# A minibinder against a Bys1 family protein

The target is a Bys1 family protein from Mycosphaerellaceae.

Target sequence: MQPTSMLLTLLGLSTYTSASSLQINNYCTDSLWTTLTSPSQPFAEPFEIPSGVANISDISGSGNSLGVTFSKDYYAENTPKLVLGFTSVNGRLWWSLGDISGDPFKGKAFNVTTPDHDGKDVCGDAVGVDGENHNCDEGDFTLTFNPCFE

Starting binder sequence: MNASITRIPFGGKSGFFPLYLFKVDGLVIPAPQLPPVEDEEEEEELEEELEEMLERVIEQMEERERRRQ

Predicted starting complex, target first:
Amino acid sequence: MQPTSMLLTLLGLSTYTSASSLQINNYCTDSLWTTLTSPSQPFAEPFEIPSGVANISDISGSGNSLGVTFSKDYYAENTPKLVLGFTSVNGRLWWSLGDISGDPFKGKAFNVTTPDHDGKDVCGDAVGVDGENHNCDEGDFTLTFNPCFE
Amino acid sequence: MNASITRIPFGGKSGFFPLYLFKVDGLVIPAPQLPPVEDEEEEEELEEELEEMLERVIEQMEERERRRQ
Repeated sequence: MQPTSMLLTLLGLSTYTSASSLQINNYCTDSLWTTLTSPSQPFAEPFEIPSGVANISDISGSGNSLGVTFSKDYYAENTPKLVLGFTSVNGRLWWSLGDISGDPFKGKAFNVTTPDHDGKDVCGDAVGVDGENHNCDEGDFTLTFNPCFE
Repeated sequence: MNASITRIPFGGKSGFFPLYLFKVDGLVIPAPQLPPVEDEEEEEELEEELEEMLERVIEQMEERERRRQ
């Protein structure tokens, strides 16, 4: 006898999991060179996202860092780098923006949005490096980086 | 190999708290951003975690150089 079959069905319906995703939409006319790092993998070869291409990843864990630049020499000291940091801990998402050696999107614009299925930003948004610590409960939305959105 | 950890203070352009850099042989590697710490015990754990991450960075860079030779 399978005494939990109805319960499994209800758990299946009621355990509809929400997972946040990271999406990068390269609206620029040049390739982006990106790194996605974490405490267990804190060094990565830069990955190219060609003009007009989107990249989508799942968000998990603490200490994630998306680094973005226009140069393959991402780690060189004088290469301007945008850093989008994000952490998923205890059911909350934290995210913030910083730059190192200058903002690579000066004169080009970028924003970060957090749209849900209806297109509503549910974890804040930013235009440029805004100096804010963003946080919210995790949910079914996409942390979306939109360089050169103009 | 020359290696250090540099902290960029809150309130500047870092946004999330705080932004750390690993400097390794002239390269600048953004450290993963970690949640804000609330007490001395968490601060000690953060420092240990950053040091472990720097060791992993060094190992991965050395391994990459060995493979390229």

All structures and outcomes here are computed rather than measured, and real binding may differ.

## The helix and third strand, opposite target Phe43 and Tyr75

The first step is R64E, and the call is that predicted binding stays flat. Arg64, on the binder's helix, rests against target Phe43 and forms a salt bridge with target Glu45. Glutamate puts like charges together, but binder Arg68 now pairs with Glu45, which may offset the loss. The starting design remains the running best.

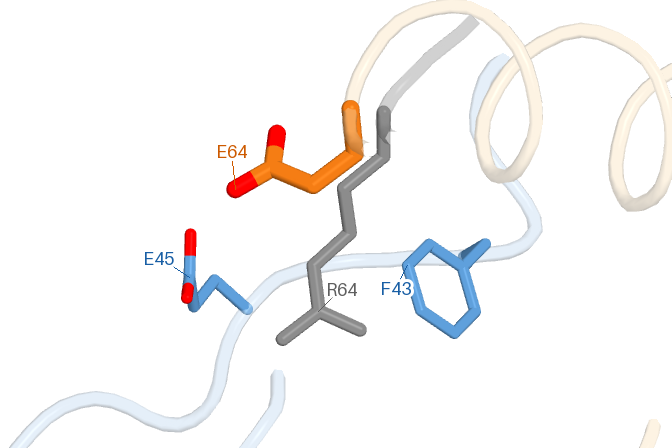
R64E beside target Phe43 and Glu45, with the old side chain gray, the new one orange and target residues blue. Each close-up shows one of several predicted models, with close polar atoms joined by dashes; the text follows the consensus of the predictions, so the two can differ.

L27V is evaluated next, and the prediction is unfavorable. Leu27, in the binder's third strand, lies against target Tyr75. The shorter valine may fail to reach that ring, although the variant cannot be placed reliably enough to tell. Leucine stays.

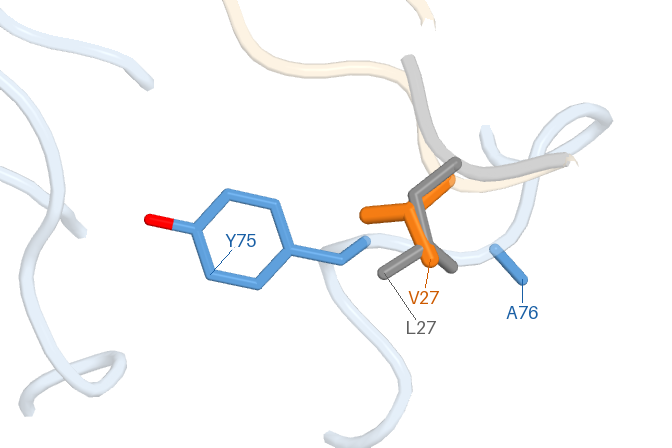
L27V with target Tyr75 and Ala76.

The variant combining F17S, G26A, I29L and R64F, modelled with the target, is seemingly a weaker binder and is set aside. Binder loop residues Phe17 and Gly26 only graze the target, whereas Ile29 meets target Phe43 and Tyr75, and Arg64 supplies a salt bridge that phenylalanine cannot. No dependable complex emerges, and no single change can be blamed.

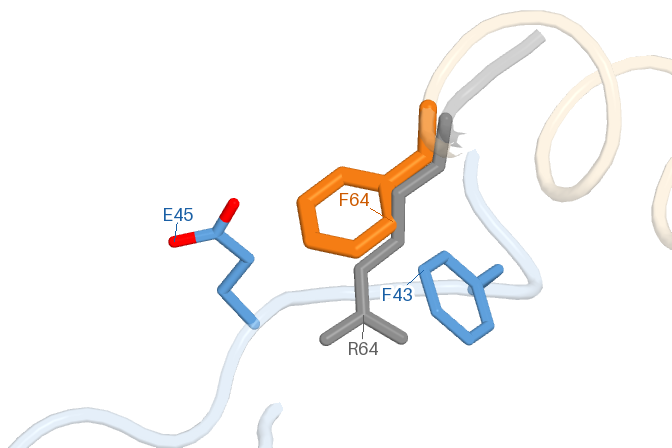
R64F with target Phe43 and Glu45.

Here is the call for I29K: predicted binding is down. The binder's isoleucine offers a nonpolar surface to the rings of target Phe43 and Tyr75. The new binding geometry is uncertain, but burying a charge there is probably costly. The change is dropped.

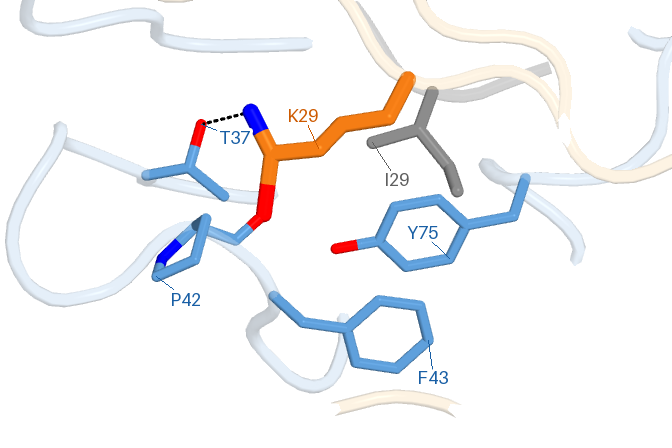
I29K among target Thr37, Pro42, Phe43 and Tyr75.

## The proline-rich loop and the helix around target Pro39

P32L, Q33F, P35N and P36L are assessed together, and the predicted effect is neutral. In the running best, these binder prolines touch target residues including Pro39, Thr87 and Trp94, while Gln33 hydrogen-bonds to target Gly63, Thr87 and Ser96. The variant has no trustworthy placement, so contacts cannot explain the tie. None of the changes is kept.

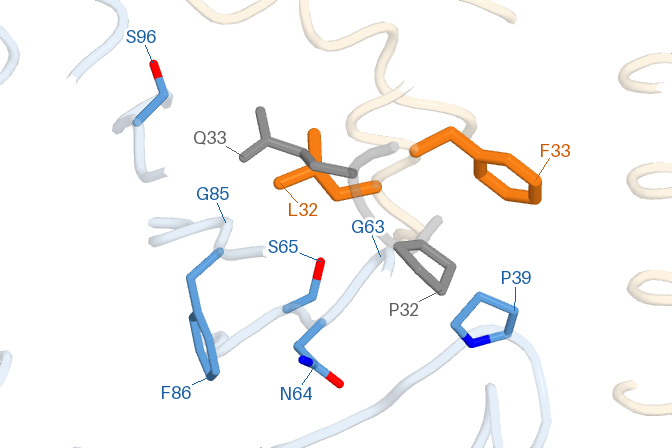
P32L and Q33F near target Pro39, Gly63, Gly85 and Ser96.

Modelled with V28N, Q33D, P36V and R56E, the binder appears weaker. Its Val28 normally pairs backbones with target Tyr75, its Pro36 leans on target Trp94, and its Arg56 donates a hydrogen bond to the backbone of target Pro39. Carboxylates at binder positions 33 and 56 remove side-chain donors, which may matter, but the complex is poorly defined and the causes are inseparable. The starting design stands.

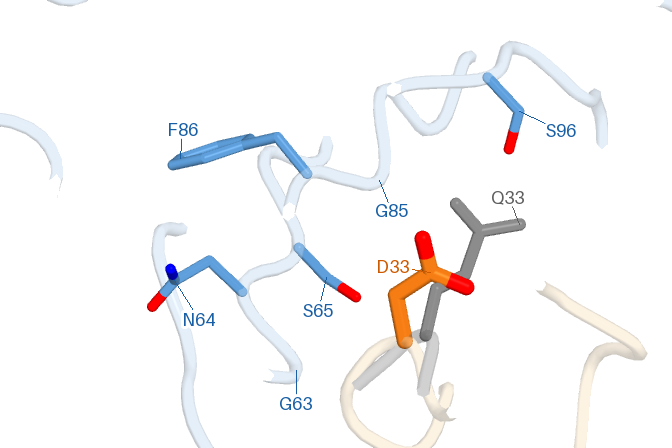
Q33D near target Gly63, Gly85 and Ser96.

For G15Q, I29V, L34F and M61Y together, predicted binding is sharply up, and all four enter the running best. Binder Leu34 only brushes target Pro39, Ser62 and Gly63, whereas Phe34 settles against all three, plausibly because a broad ring covers these small residues better. Binder Val29 and Tyr61 keep their predecessors' aromatic partners, and Gln15 makes no lasting contact.

Elsewhere, binder Phe17 gains contact with target Ser96 and binder Leu19 with target Gly98. Binder Gln33 trades its hydrogen bond to Ser96 for packing against target Val83. The gain cannot be assigned to any one change.

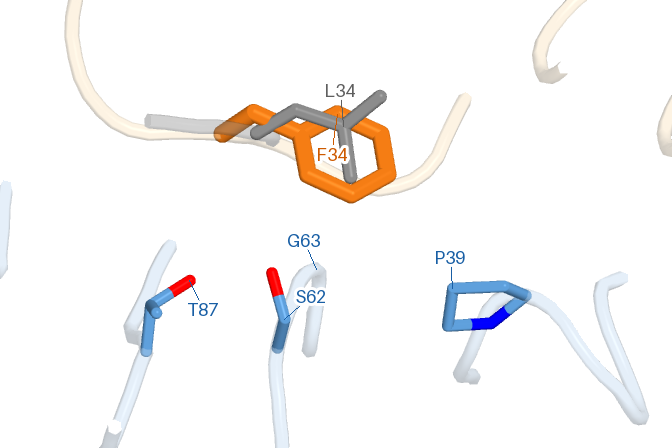
L34F with target Pro39, Ser62, Gly63 and Thr87.

M53I is evaluated on this new background, and the prediction is favorable. On the binder's helix, Met53 touches only target Pro39, while Ile53 reaches Pro42 as well. A stiffer, branched side chain may fit the two rings better. Binder Leu27 also gains target Phe43, and the backbone of binder Ala31 hydrogen-bonds to target Ser65, though binder Pro32 loses some packing. Ile53 is carried forward.

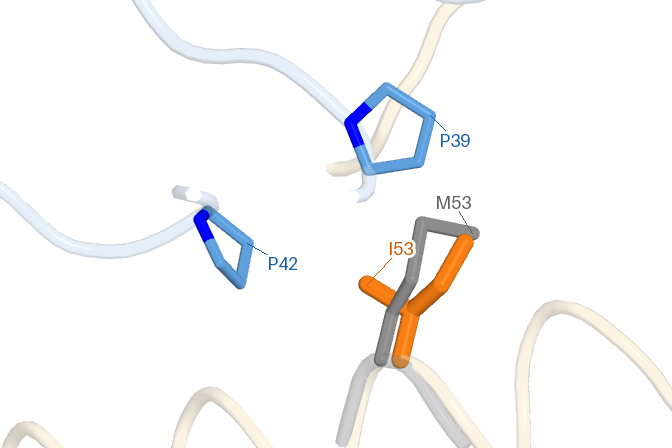
M53I with target Pro39 and Pro42.

## The second strand, opposite target Ser96 and Ile100

The L21E variant, modelled in complex, is seemingly no different as a binder. Glutamate lies against target Ile100 as leucine does, perhaps using its methylene groups while its charge stays in water. The running best keeps Leu21.

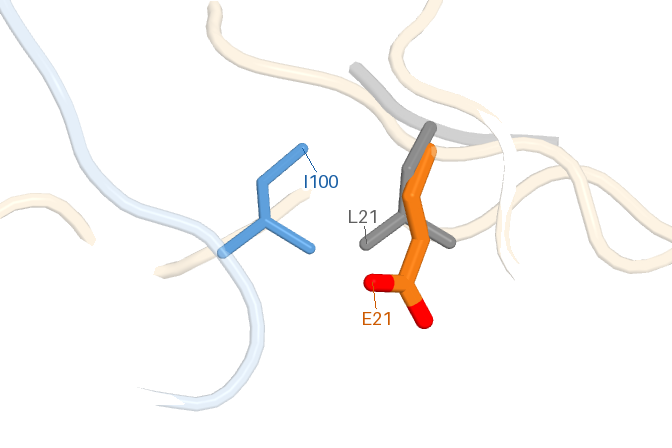
L21E beside target Ile100.

Here is the call for L19R: predicted binding is up. Binder Leu19 makes nonpolar contact with target Gly98 and Ile100, whereas Arg19 hydrogen-bonds to target Ser96. A long donor seems to suit this hydroxyl, which binder Gln33 no longer engages. Although the bond from binder Ala31 to target Ser65 disappears, Arg19 joins the running best.

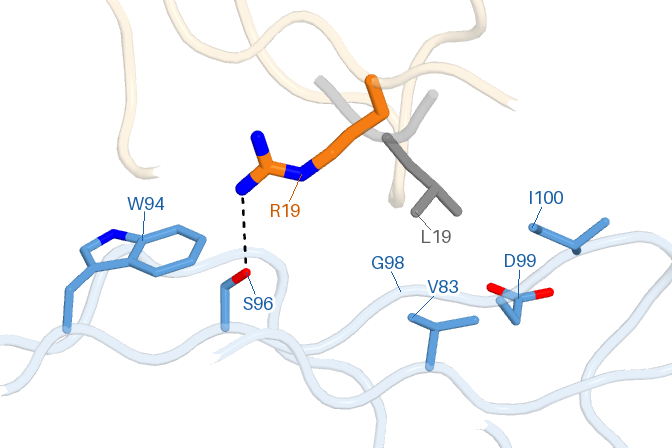
L19R near target Trp94, Ser96, Gly98 and Ile100.

The step combining F10P, R19F, F34L and Y61M draws a strongly unfavorable prediction and is discarded. Binder Phe19 exchanges the hydrogen bond for packing against target Val83, Gly98 and Ile100, and Leu34 retains only target Gly63. Binder Met61 still meets target Phe43, position 10 has no steady partner either way, and Arg68 loses its salt bridge. The losses at binder positions 19 and 34 are plausible causes, though neither is isolated here.

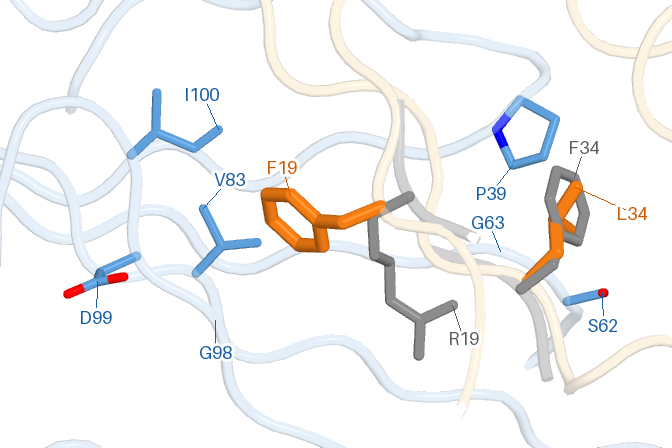
F34L and R19F with target Pro39, Gly63, Val83 and Ile100.

## The third strand and loop, from target Tyr75 to Trp94

Modelled alone, the reversion V29I seems to bind about as well as the running best. Both branched side chains contact target Phe43 and Tyr75, and the only loss is between binder Arg56 and target Ser40. This suggests that I29V contributes little to the earlier large gain. Valine stays.

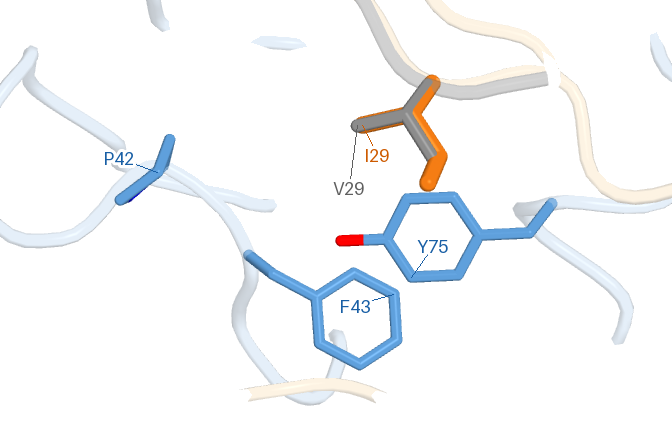
V29I with target Pro42, Phe43 and Tyr75.

For P35L, the call is that expected binding is down. Binder Pro35 spans target Thr87 and Trp94, but leucine keeps only Trp94, and the neighboring binder Pro36 loses target Trp94 and Asn133. Proline's restricted backbone probably positions this stretch of loop, and it is retained.

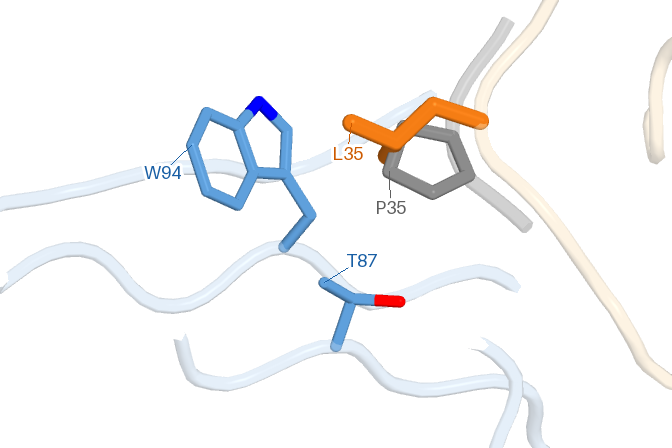
P35L with target Thr87 and Trp94.

V28L, V29R, A31L and R64K are evaluated as a set, and the prediction is strongly unfavorable. Binder Val28 otherwise pairs with the backbone of target Tyr75, Ala31 skims target Ser65, and Arg64 bridges to target Glu45. As with I29K, a charge replaces the hydrophobic residue facing target Phe43 and Tyr75. That is a reasonable suspect, but four changes and no reliable complex leave the matter open. None is kept.

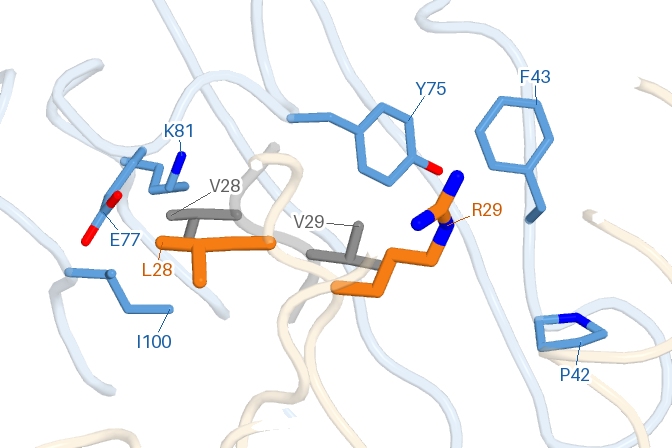
V28L and V29R near target Phe43, Tyr75, Glu77 and Lys81.

The variant with R19Q, V29I, F34L and I53M is modelled as a much weaker binder and is also dropped. Binder Gln19 touches target Ile100 instead of bonding to Ser96, and Leu34 scarcely reaches target Pro39 and Gly63. Binder Ile29 and Met53 keep the same partners. Binder Phe10 and Phe16 gain contacts, while Leu27, Gln33 and Pro35 lose some. Since V29I alone is neutral, the other three changes are the likelier causes.

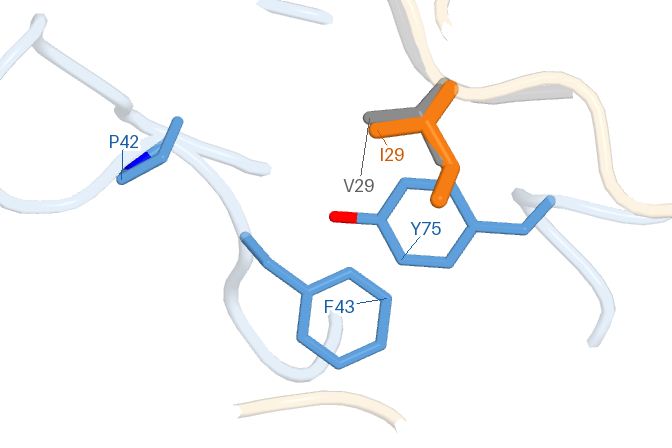
V29I beside target Pro42, Phe43 and Tyr75.

Here is the call for P35W: predicted binding is down. The binder's new tryptophan keeps target Trp94 and reaches Ser96 but gives up Thr87, and binder Gln33 leaves target Val83. As with leucine, extra bulk apparently cannot replace proline's shape, so Pro35 stays.

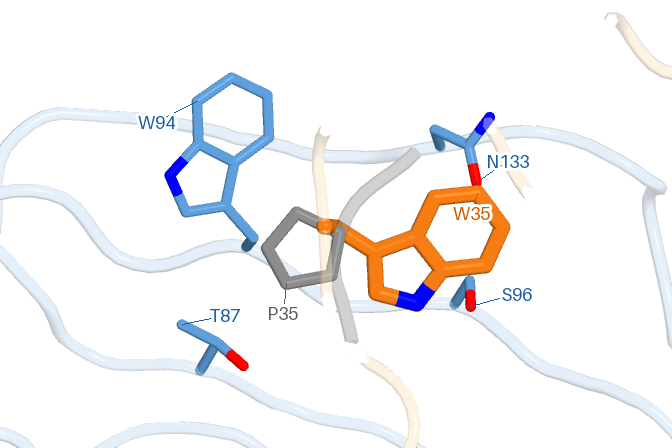
P35W among target Thr87, Trp94, Ser96 and Asn133.

P36L is assessed, and its computed effect on binding is unfavorable. Binder Pro36 sits against target Trp94 and Asn133, whereas leucine makes only glancing contact with Asn133. The compact proline ring likely suits the indole surface and steadies the loop, and it is kept.

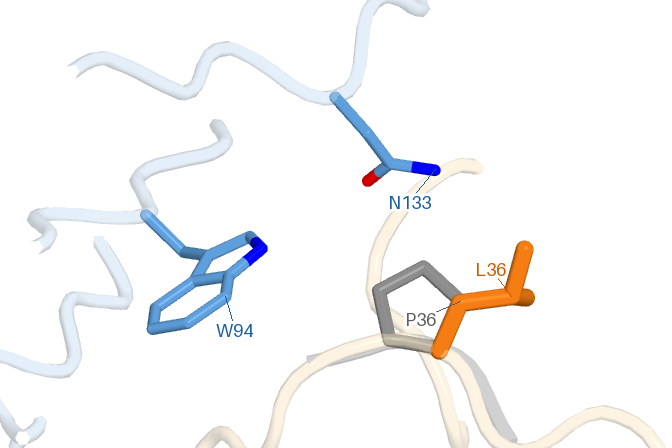
P36L with target Trp94 and Asn133.

## The whole interface

The overall best design carries G15Q, L19R, I29V, L34F, M53I and M61Y. It is predicted to bind far better than the start, with a confidently modelled interface.

Final binder sequence: MNASITRIPFGGKSQFFPRYLFKVDGLVVPAPQFPPVEDEEEEEELEEELEEILERVIEQYEERERRRQ

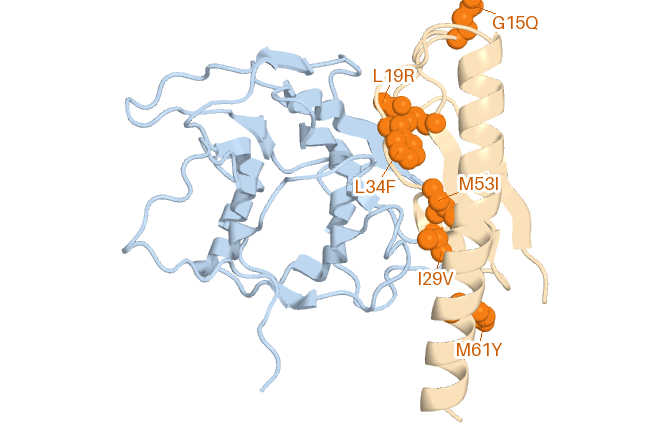
The final complex, with the target pale blue, the binder pale orange and side chains that differ from the start as orange spheres.

The predictions favor nonpolar cover for target Phe43 and Tyr75, with leucine at binder position 27 and valine or isoleucine at 29, beside the backbone pairing of Val28. Around target Pro39 they favor isoleucine at binder position 53 and probably phenylalanine at 34, although the latter is never tested alone. They also favor binder prolines at 35 and 36 against target Trp94, and arginine at 19 as a donor to target Ser96.

On the binder's helix, Arg56 and Gln60 bond to the target backbone, while Val57 and Tyr61 flank target Phe43. Binder positions 21 and 64 appear more forgiving, since each accepts glutamate. The predictions argue against shortening binder Leu27 or putting bulky residues in place of Pro35 or Pro36 in the final loop, and against a positive charge at position 29.